The target is the MmyB-like transcription regulator ligand binding domain-containing protein from Acidisarcina polymorpha.

Target sequence: MLWNERFDCLAFNQLADVIYDWSESPSPFGRNLAWRNFMDPARIGFYDERVLRSGVGLLRVRYAKHIGEPGFELLIATLLESSTTFRRFWNEQQTASLDPLSFDIAHPRFGTLRLRSIRALYPALPESTLAFVSPDDKATEDVFRNIDSLCGRRRD

Starting minibinder: GDIRVEDEYFKDNPELKEAVKELLEYLSKKFKLAKDAIFIIQIPAGKTAEDFVKEYREELKELKS

A model of the two together, with the target as the first chain:
């Protein structure tokens, strides 16, 4: 996936589309992770509060570097006005971790998926961050390996 | 066709759209640590997708030489 600092997903493959559920959500901000996590009714319970708090903390750090940018300002203002949960986590001033994260998602199609995220720096793109999100248990591994079979064909 | 692109973001720049696909395809092959992992790349602060691809094109030329 290709992401900007505002958490807009600009490009993705089938695996990312299915696991992040990009194709199923209406959004005034397109494929924006922050808006979907707090404003999309279909995303209730998708992440636990620890993950949501960490994401808000990271977004807060990024927003400090983008003050005055209309698109970023509009996203933050909309979330602060419309989501009590976002407003609460924003005011907690939690700092995002750069260490590998183990986290779960409650996927609407596959149930609990257990994931691990590892961040790396690529010297040829020194200001860019890479992340690799991989299965953290065998059941999640099986979902990833069978993604084409489970989702590539409509079962209608 | 594994890479999909956000059409609204790239609608006025079809060359950039194809360049982004090419870039992500190349990097996905280069950093293929496991077939079952989601690869994420973050555009740096103060850069557009166009700036990011331009910097990568220079790197790609070195790799192809």
């Amino acid at each position: 996936m290709l992401w900007n600092e505002r958490f807009d997903c600009l490009a993705f493959n089938q695996l990312a589309d299915v696991i992040y559920d990009w194709s199923e959500s209406p959004s005034p901000f397109g494929r924006n992770l922050a808006w979907r996590n707090f404003m999309d009714p279909a995303r209730i319970g998708f992440y636990d509060e620890r993950v949501l708090r960490s994401g808000v903390g990271l977004l807060r750090v990024r927003y400090a570097k983008h003050i005055g940018e209309p698109g970023f300002e509009l996203l933050i203002a909309t979330l602060l006005e419309s989501s009590t949960t976002f407003r609460r986590f924003w005011n907690e001033q939690q700092t995002a971790s750069l260490d590998p994260l183990s986290f779960d998602i409650a996927h609407p199609r596959f149930g609990t998926l257990r994931l691990r995220s590892i961040r790396a720096l690529y010297p040829a793109l020194p200001e860019s961050t890479l992340a690799f999100v991989s299965p953290d248990d065998k059941a999640t591994e099986d979902v990833f390996r069978n993604i084409d079979s489970l989702c590539g064909r409509r079962r209608d | 066709g594994d890479i999909r692109v956000e059409d609204e973001y790239f609608k006025d720049n079809p060359e950039l759209k194809e360049a982004v696909k090419e870039l992500l395809e190349y990097l996905s092959k280069k950093f293929k640590l496991a077939k079952d992992a989601i690869f994420i790349i973050q555009i740096p602060a103060g850069k557009t997708a166009e700036d990011f691809v331009k910097e990568y094109r220079e790197e790609l030329k070195e790799l192809k030489s």

All structures and binding outcomes here are computational predictions, and none has been measured.

## Trial 1

The first working design was the starting minibinder. Its strand residue I41, replaced in I41->P, had formed backbone hydrogen bonds with target M1 and W3 and rested against L2. Predicted affinity fell sharply, and no reliable pose emerged. Proline lacks an amide hydrogen, so it probably broke the strand pairing.

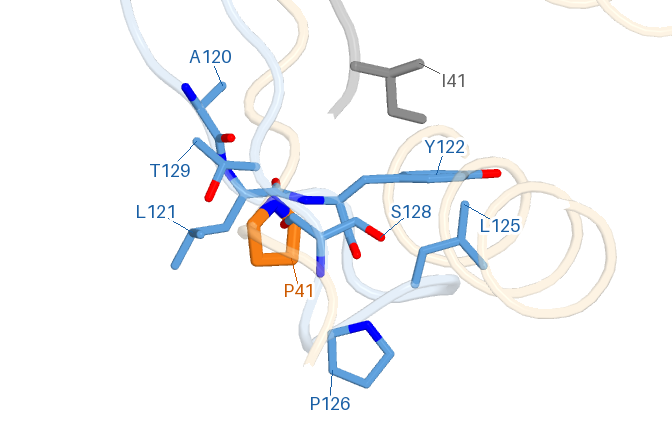
I41->P overlaid on the earlier pose near target Y122, L125 and T129, with the old side chain gray, the new one orange and target residues blue. In every panel, a dashed line is a polar contact in that particular model; the discussion ignores those that don't recur across predictions.

## Trial 2

E6->R/F52->M changed a loop glutamate salt-bridged to target R31 and a second-helix phenylalanine touching target L2 and L125. The pair ranked worse, with its placement uncertain. Arginine may have repelled R31, though the lost aromatic ring could also have mattered.

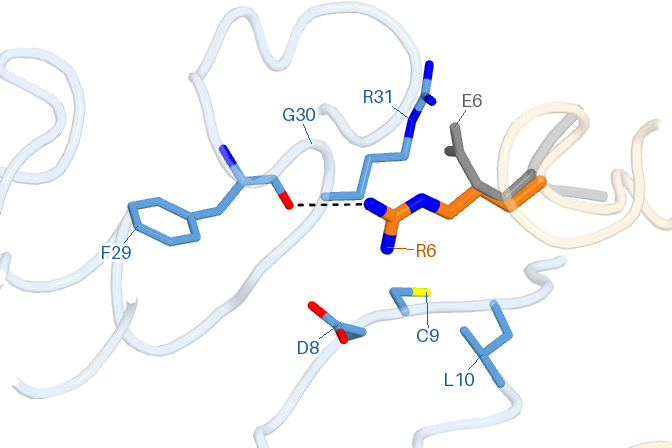
E6->R with target L10 and R31.

## Trial 3

Before F31->V/I38->L, first-helix F31 met target Y122, L130 and F132, while strand residue I38 sat among target M1, L15, A16, I19, Y20 and F144. Computed binding was essentially unchanged, and neither replacement was kept. V31 reached only F132, while L38 retained most of its neighbors and the backbone bond to target V133. New contacts from binder L27 and F52 may have compensated.

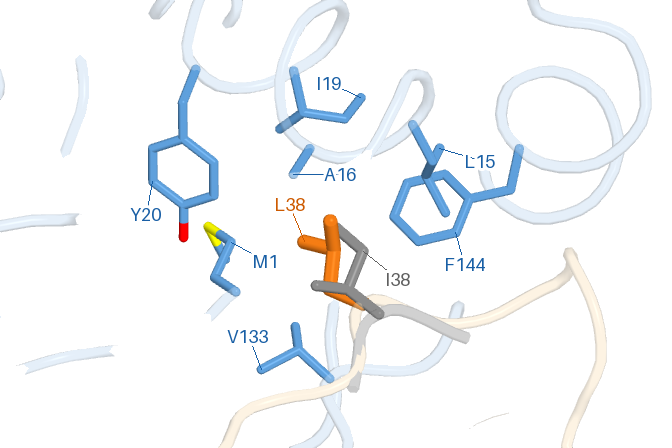
I38->L among target L15, I19, Y20 and F144.

## Trial 4

R4->K/F52->Q altered a loop arginine, backbone-paired with target F12 and close to the like-charged R31, along with the ring contacting target L2 and L125. The variant was predicted to bind much more weakly and could not be placed reliably. Since lysine preserved the charge, polar glutamine at a hydrophobic contact seemed the likelier cause.

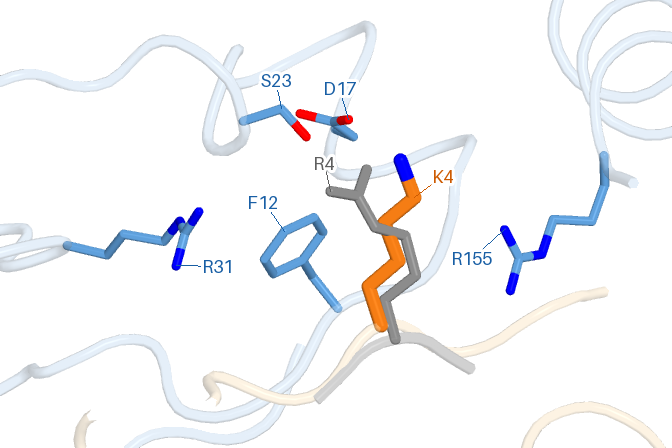
R4->K near target F12, S23 and R31.

## Trial 5

A37->W enlarged a loop alanine lying against target S134. Computed binding went down, and the bound arrangement was unclear. The indole may have been too bulky for this spot just before the binder's strand.

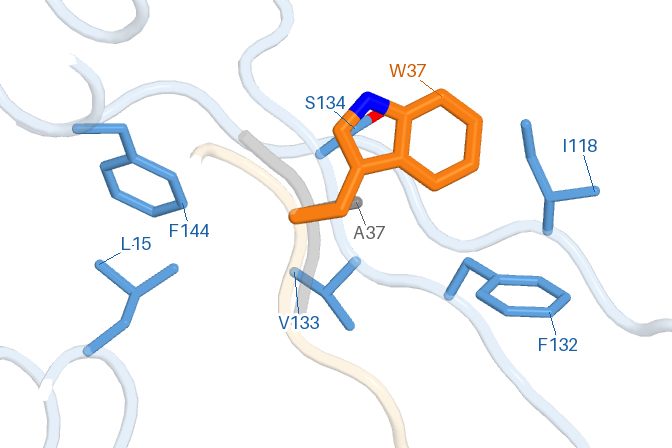
A37->W with target L15, F132 and S134.

## Trial 6

A49, in the binder's second helix, only grazed target L10 before A49->Y. The replacement ranked far worse and gave no dependable pose. So faint a contact does not explain this, although tyrosine might have crowded the interface or the binder's own fold.

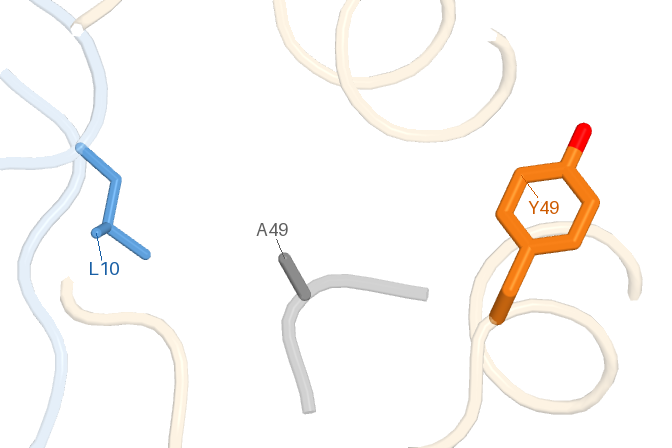
A49->Y overlaid on the earlier pose beside target L10.

## Trial 7

L27->E/P44->A replaced a first-helix leucine against target Y122 and a loop proline against target E127. The pair was expected to reduce affinity, and its pose was unresolved. A charge at a hydrophobic contact or a looser loop could each have been responsible.

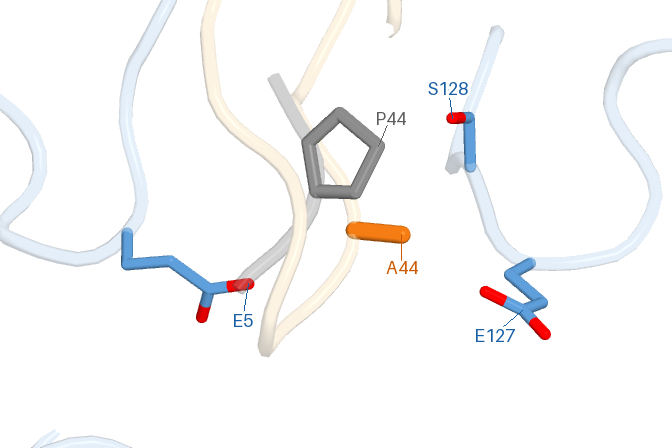
P44->A near target E5, E127 and S128.

## Trial 8

In F39->W/F52->A, strand residue F39 had bonded to the backbone of target M1 and touched F132, while F52 had covered target L2 and L125. Predicted affinity dropped steeply, leaving no trustworthy model of the complex. Tryptophan may have crowded the strand, and alanine may have left a cavity. Every variant lacking F52 had ranked lower, but always with another replacement present.

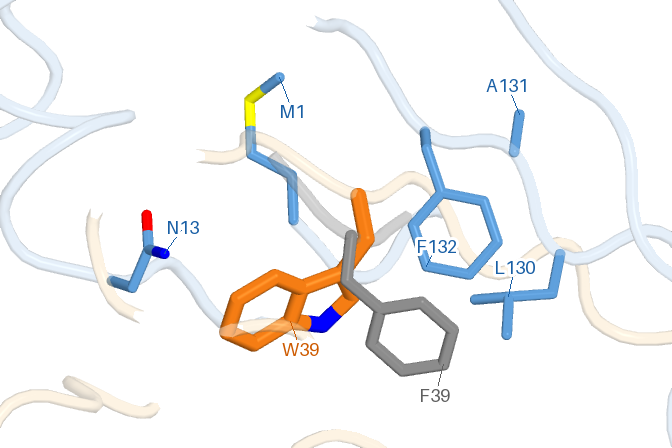
F39->W with target M1, L130 and F132.

## Trial 9

E6->D shortened the loop residue that paired with the backbone of target L10 and formed a salt bridge with R31. It ranked better and entered the working design. Aspartate kept the same interactions, while binder P44 lost touch with target E127. The contacts did not explain the gain, though a shorter side chain may give up less freedom in forming the bridge.

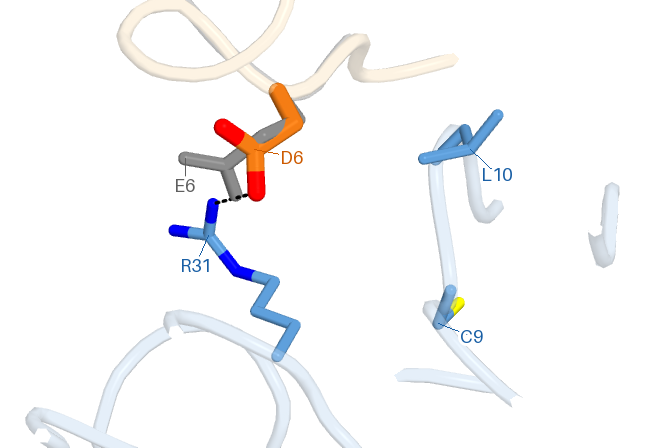
E6->D with target C9, L10 and R31.

## Trial 10

A37->V added branching to a loop alanine that now only brushed target L15, F132, S134 and their neighbors. Predicted affinity held level, so alanine stayed. Valine touched target F132, but binder I38 lost contact with target M1. The site apparently had room for a modest side chain, if not for tryptophan.

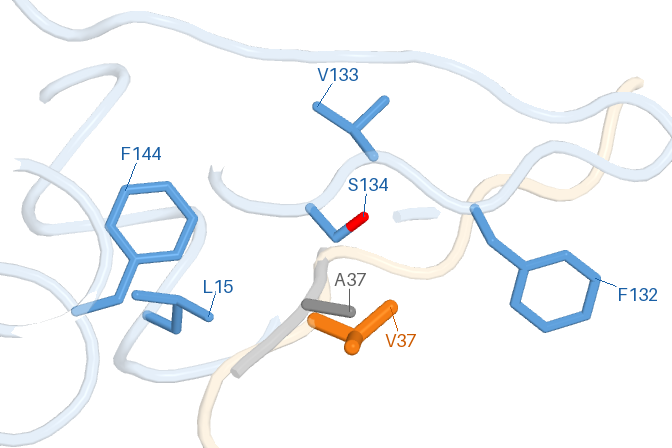
A37->V with target L15, F132 and S134.

## Trial 11

Neither first-helix S28 nor loop residue A34 had a lasting target contact before S28->E/A34->S. Computed binding went up, and both replacements were carried forward. E28 formed a hydrogen bond with target N13, S34 skimmed target L15, and binder K35 reached target D148. Glutamate's longer reach plausibly helped, but its effect was not isolated.

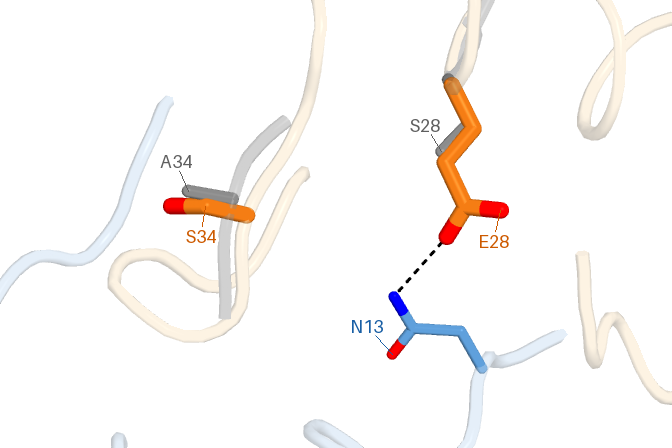
S28->E/A34->S with target N13.

## Trial 12

I40->E/I41->V changed adjacent strand residues. I40 had touched target M1, W3, A131 and V133, and I41 had lain against target L2. The variant was predicted to bind more tightly and became the working design. Backbone pairing survived, E40 gained a hydrogen bond to target W3, and V41 added contact with target L130. Glutamate may have suited the site by accepting a bond from the indole NH while its methylenes kept some packing, though valine could share the credit.

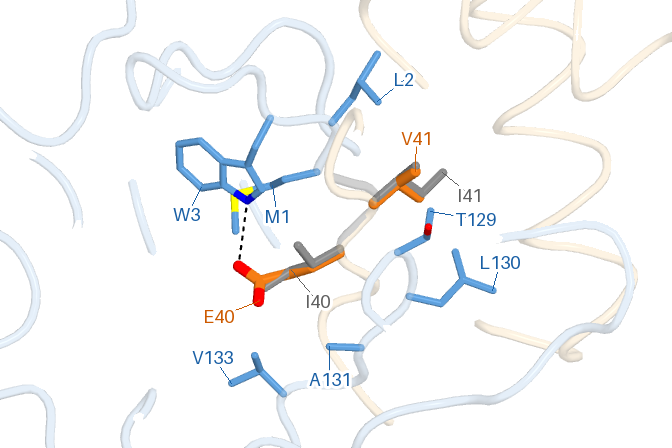
I40->E/I41->V with target M1, L2, W3, L130 and A131.

## Trial 13

Ahead of R4->E/Y56->F, binder R4 paired with target F12, hydrogen-bonded to S23 and sat near R31, while second-helix Y56 touched target Y122 and L125. Predicted affinity rose, and both replacements were retained. E4 kept the F12 contacts but not the S23 bond, F56 added target A124, and binder D2 engaged target N13 and Q14. Relief of repulsion from R31 and closer hydrophobic packing were both plausible causes.

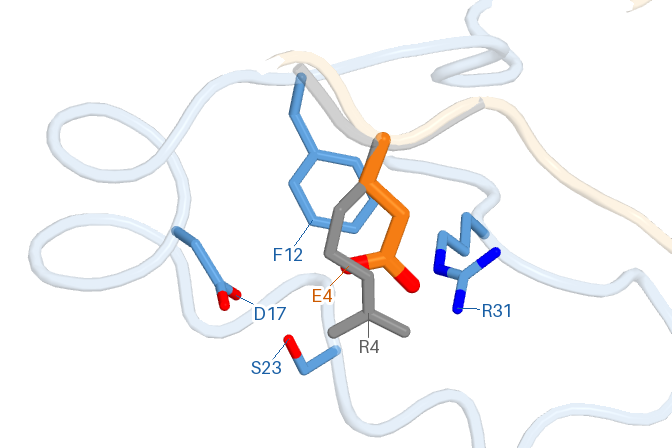
R4->E near target F12, S23 and R31.

## Trial 14

K30->A/I43->E replaced a first-helix lysine leaning on target Y122 and a loop isoleucine nestled against target L2, W3 and N4, with a backbone bond to W3. The pair ranked far worse, and no convincing pose was found. Burying a carboxylate at the isoleucine's site was probably costly, although trimming the lysine may have contributed.

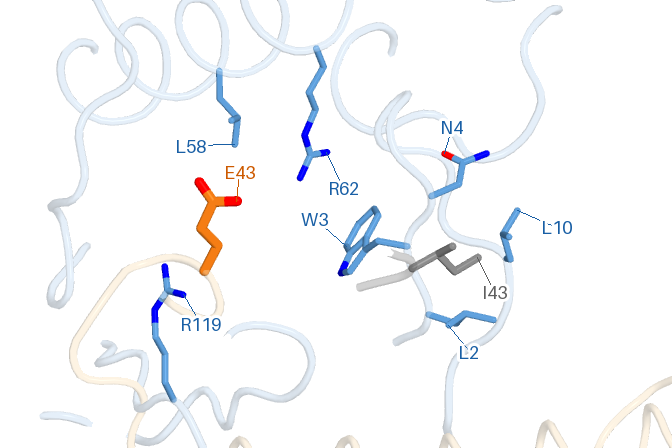
I43->E overlaid on the earlier pose with target L2, W3 and N4.

## Trial 15

D6->E lengthened the acid that contacted target L10 and R31. It was expected to reduce affinity, so aspartate remained. Glutamate made the same interactions, and binder D2 lost some contact with target Q14. As in trial 9, the shorter acid was favored, without a clear explanation in its contacts.

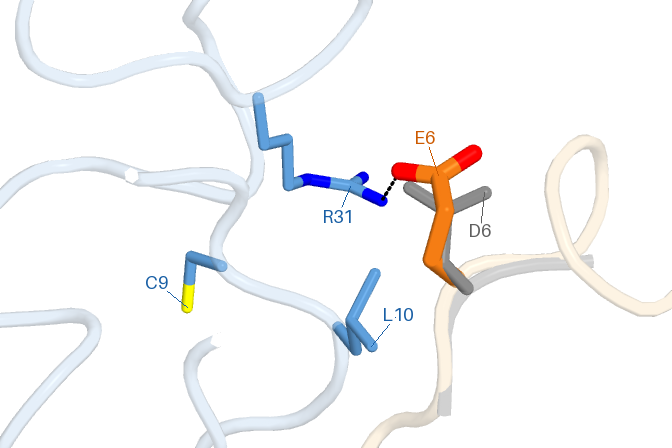
D6->E with target C9, L10 and R31.

## Trial 16

E4->R/D6->T changed two loop acids, E4 paired with target F12 and D6 bound to target L10 and R31. Computed binding went down markedly. R4 regained its bond to target S23 and T6 added one to the L10 backbone, but the salt bridge vanished, as did binder D2's contacts with target N13 and Q14. The extra hydrogen bonds apparently could not offset an unpaired R31 facing another positive charge.

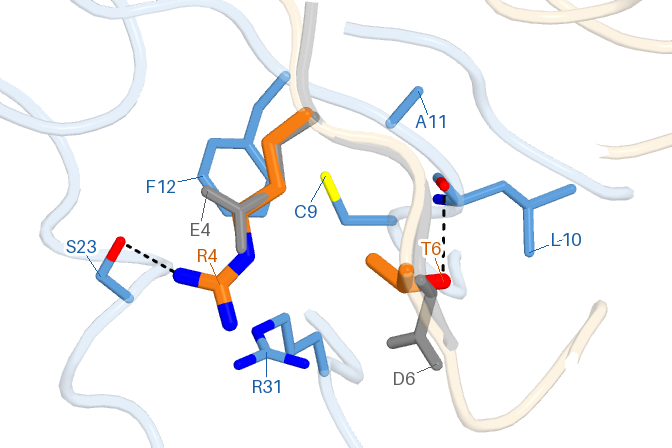
E4->R/D6->T with target L10, F12, S23 and R31.

## Trial 17

E40->L/E59->V replaced the strand glutamate hydrogen-bonded to target W3 and a second-helix glutamate touching target A124. The variant was predicted to bind more weakly. L40 added contact with target A131 and V59 with target Y122, but the W3 bond and binder D2's contacts disappeared. This fitted a preference for a hydrogen-bond acceptor at position 40, without isolating it.

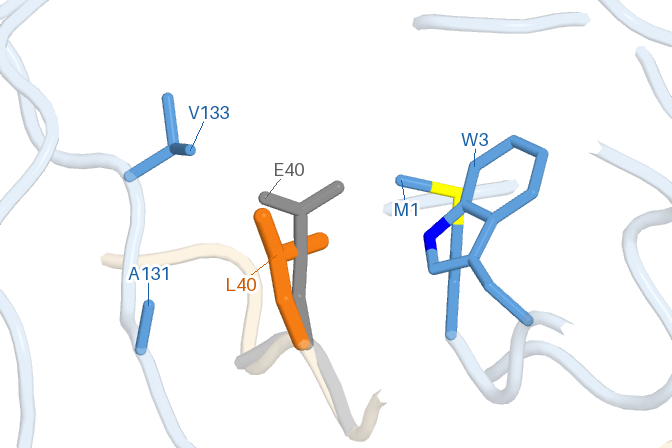
E40->L with target M1, W3, A131 and V133.

## Trial 18

E4->A/D36->S removed two loop charges, from E4 beside target F12 and from D36, which lightly met target S134, P135 and F144. The ranking was about the same, and the working design stood. Both new residues kept the earlier contacts, suggesting that position 4 needed no negative charge and that any benefit there in trial 13 came from losing arginine.

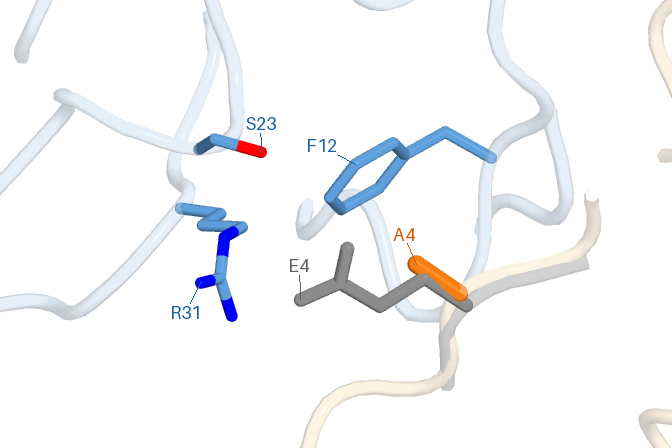
E4->A near target F12, S23 and R31.

## The final design

The best design came from trial 13 and carried R4->E/E6->D/S28->E/A34->S/I40->E/I41->V/Y56->F. It ranked far better than the start, with a confidently predicted interface.

Final sequence: GDIEVDDEYFKDNPELKEAVKELLEYLEKKFKLSKDAIFEVQIPAGKTAEDFVKEFREELKELKS

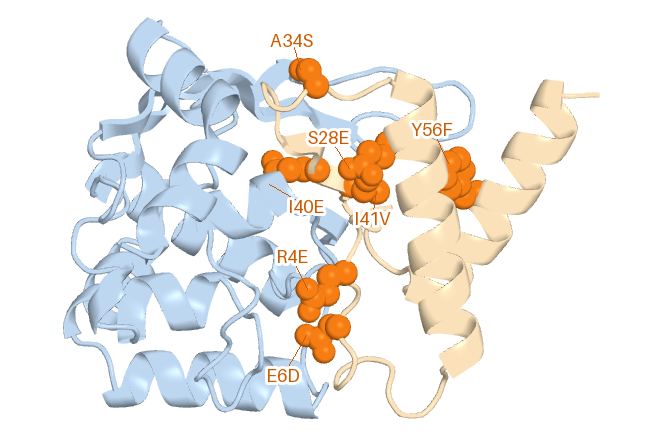
The final complex, with the target pale blue, the binder pale orange and side chains differing from the start as orange spheres.

## What the target wants

The predictions favor a binder whose residues 38 to 43 pair by backbone with target M1 and W3 on one side and T129, A131 and V133 on the other. Along this stretch they favor an aliphatic residue at 38, phenylalanine at 39, glutamate at 40 to bond with target W3, a branched hydrophobe at 41 and isoleucine at 43. Binder Q42, never varied, also bonds to target R62.

In the binder's N-terminal loop, which follows target L10 to Q14, the predictions favor aspartate at 6 to pair with target R31, and an acidic or small neutral residue at 4. On the helices, they favor hydrophobic side chains at 27, 52 and 56 against the surface formed by target L2, Y122, A124 and L125, and glutamate at 28 to reach target N13. Most of these preferences rest on paired replacements and are tentative.

The predictions argue against proline in the strand and large aromatics at 37 or 49. Less directly, they disfavor positive charge near target R31, acids at 27 or 43, and loss of the ring at 52.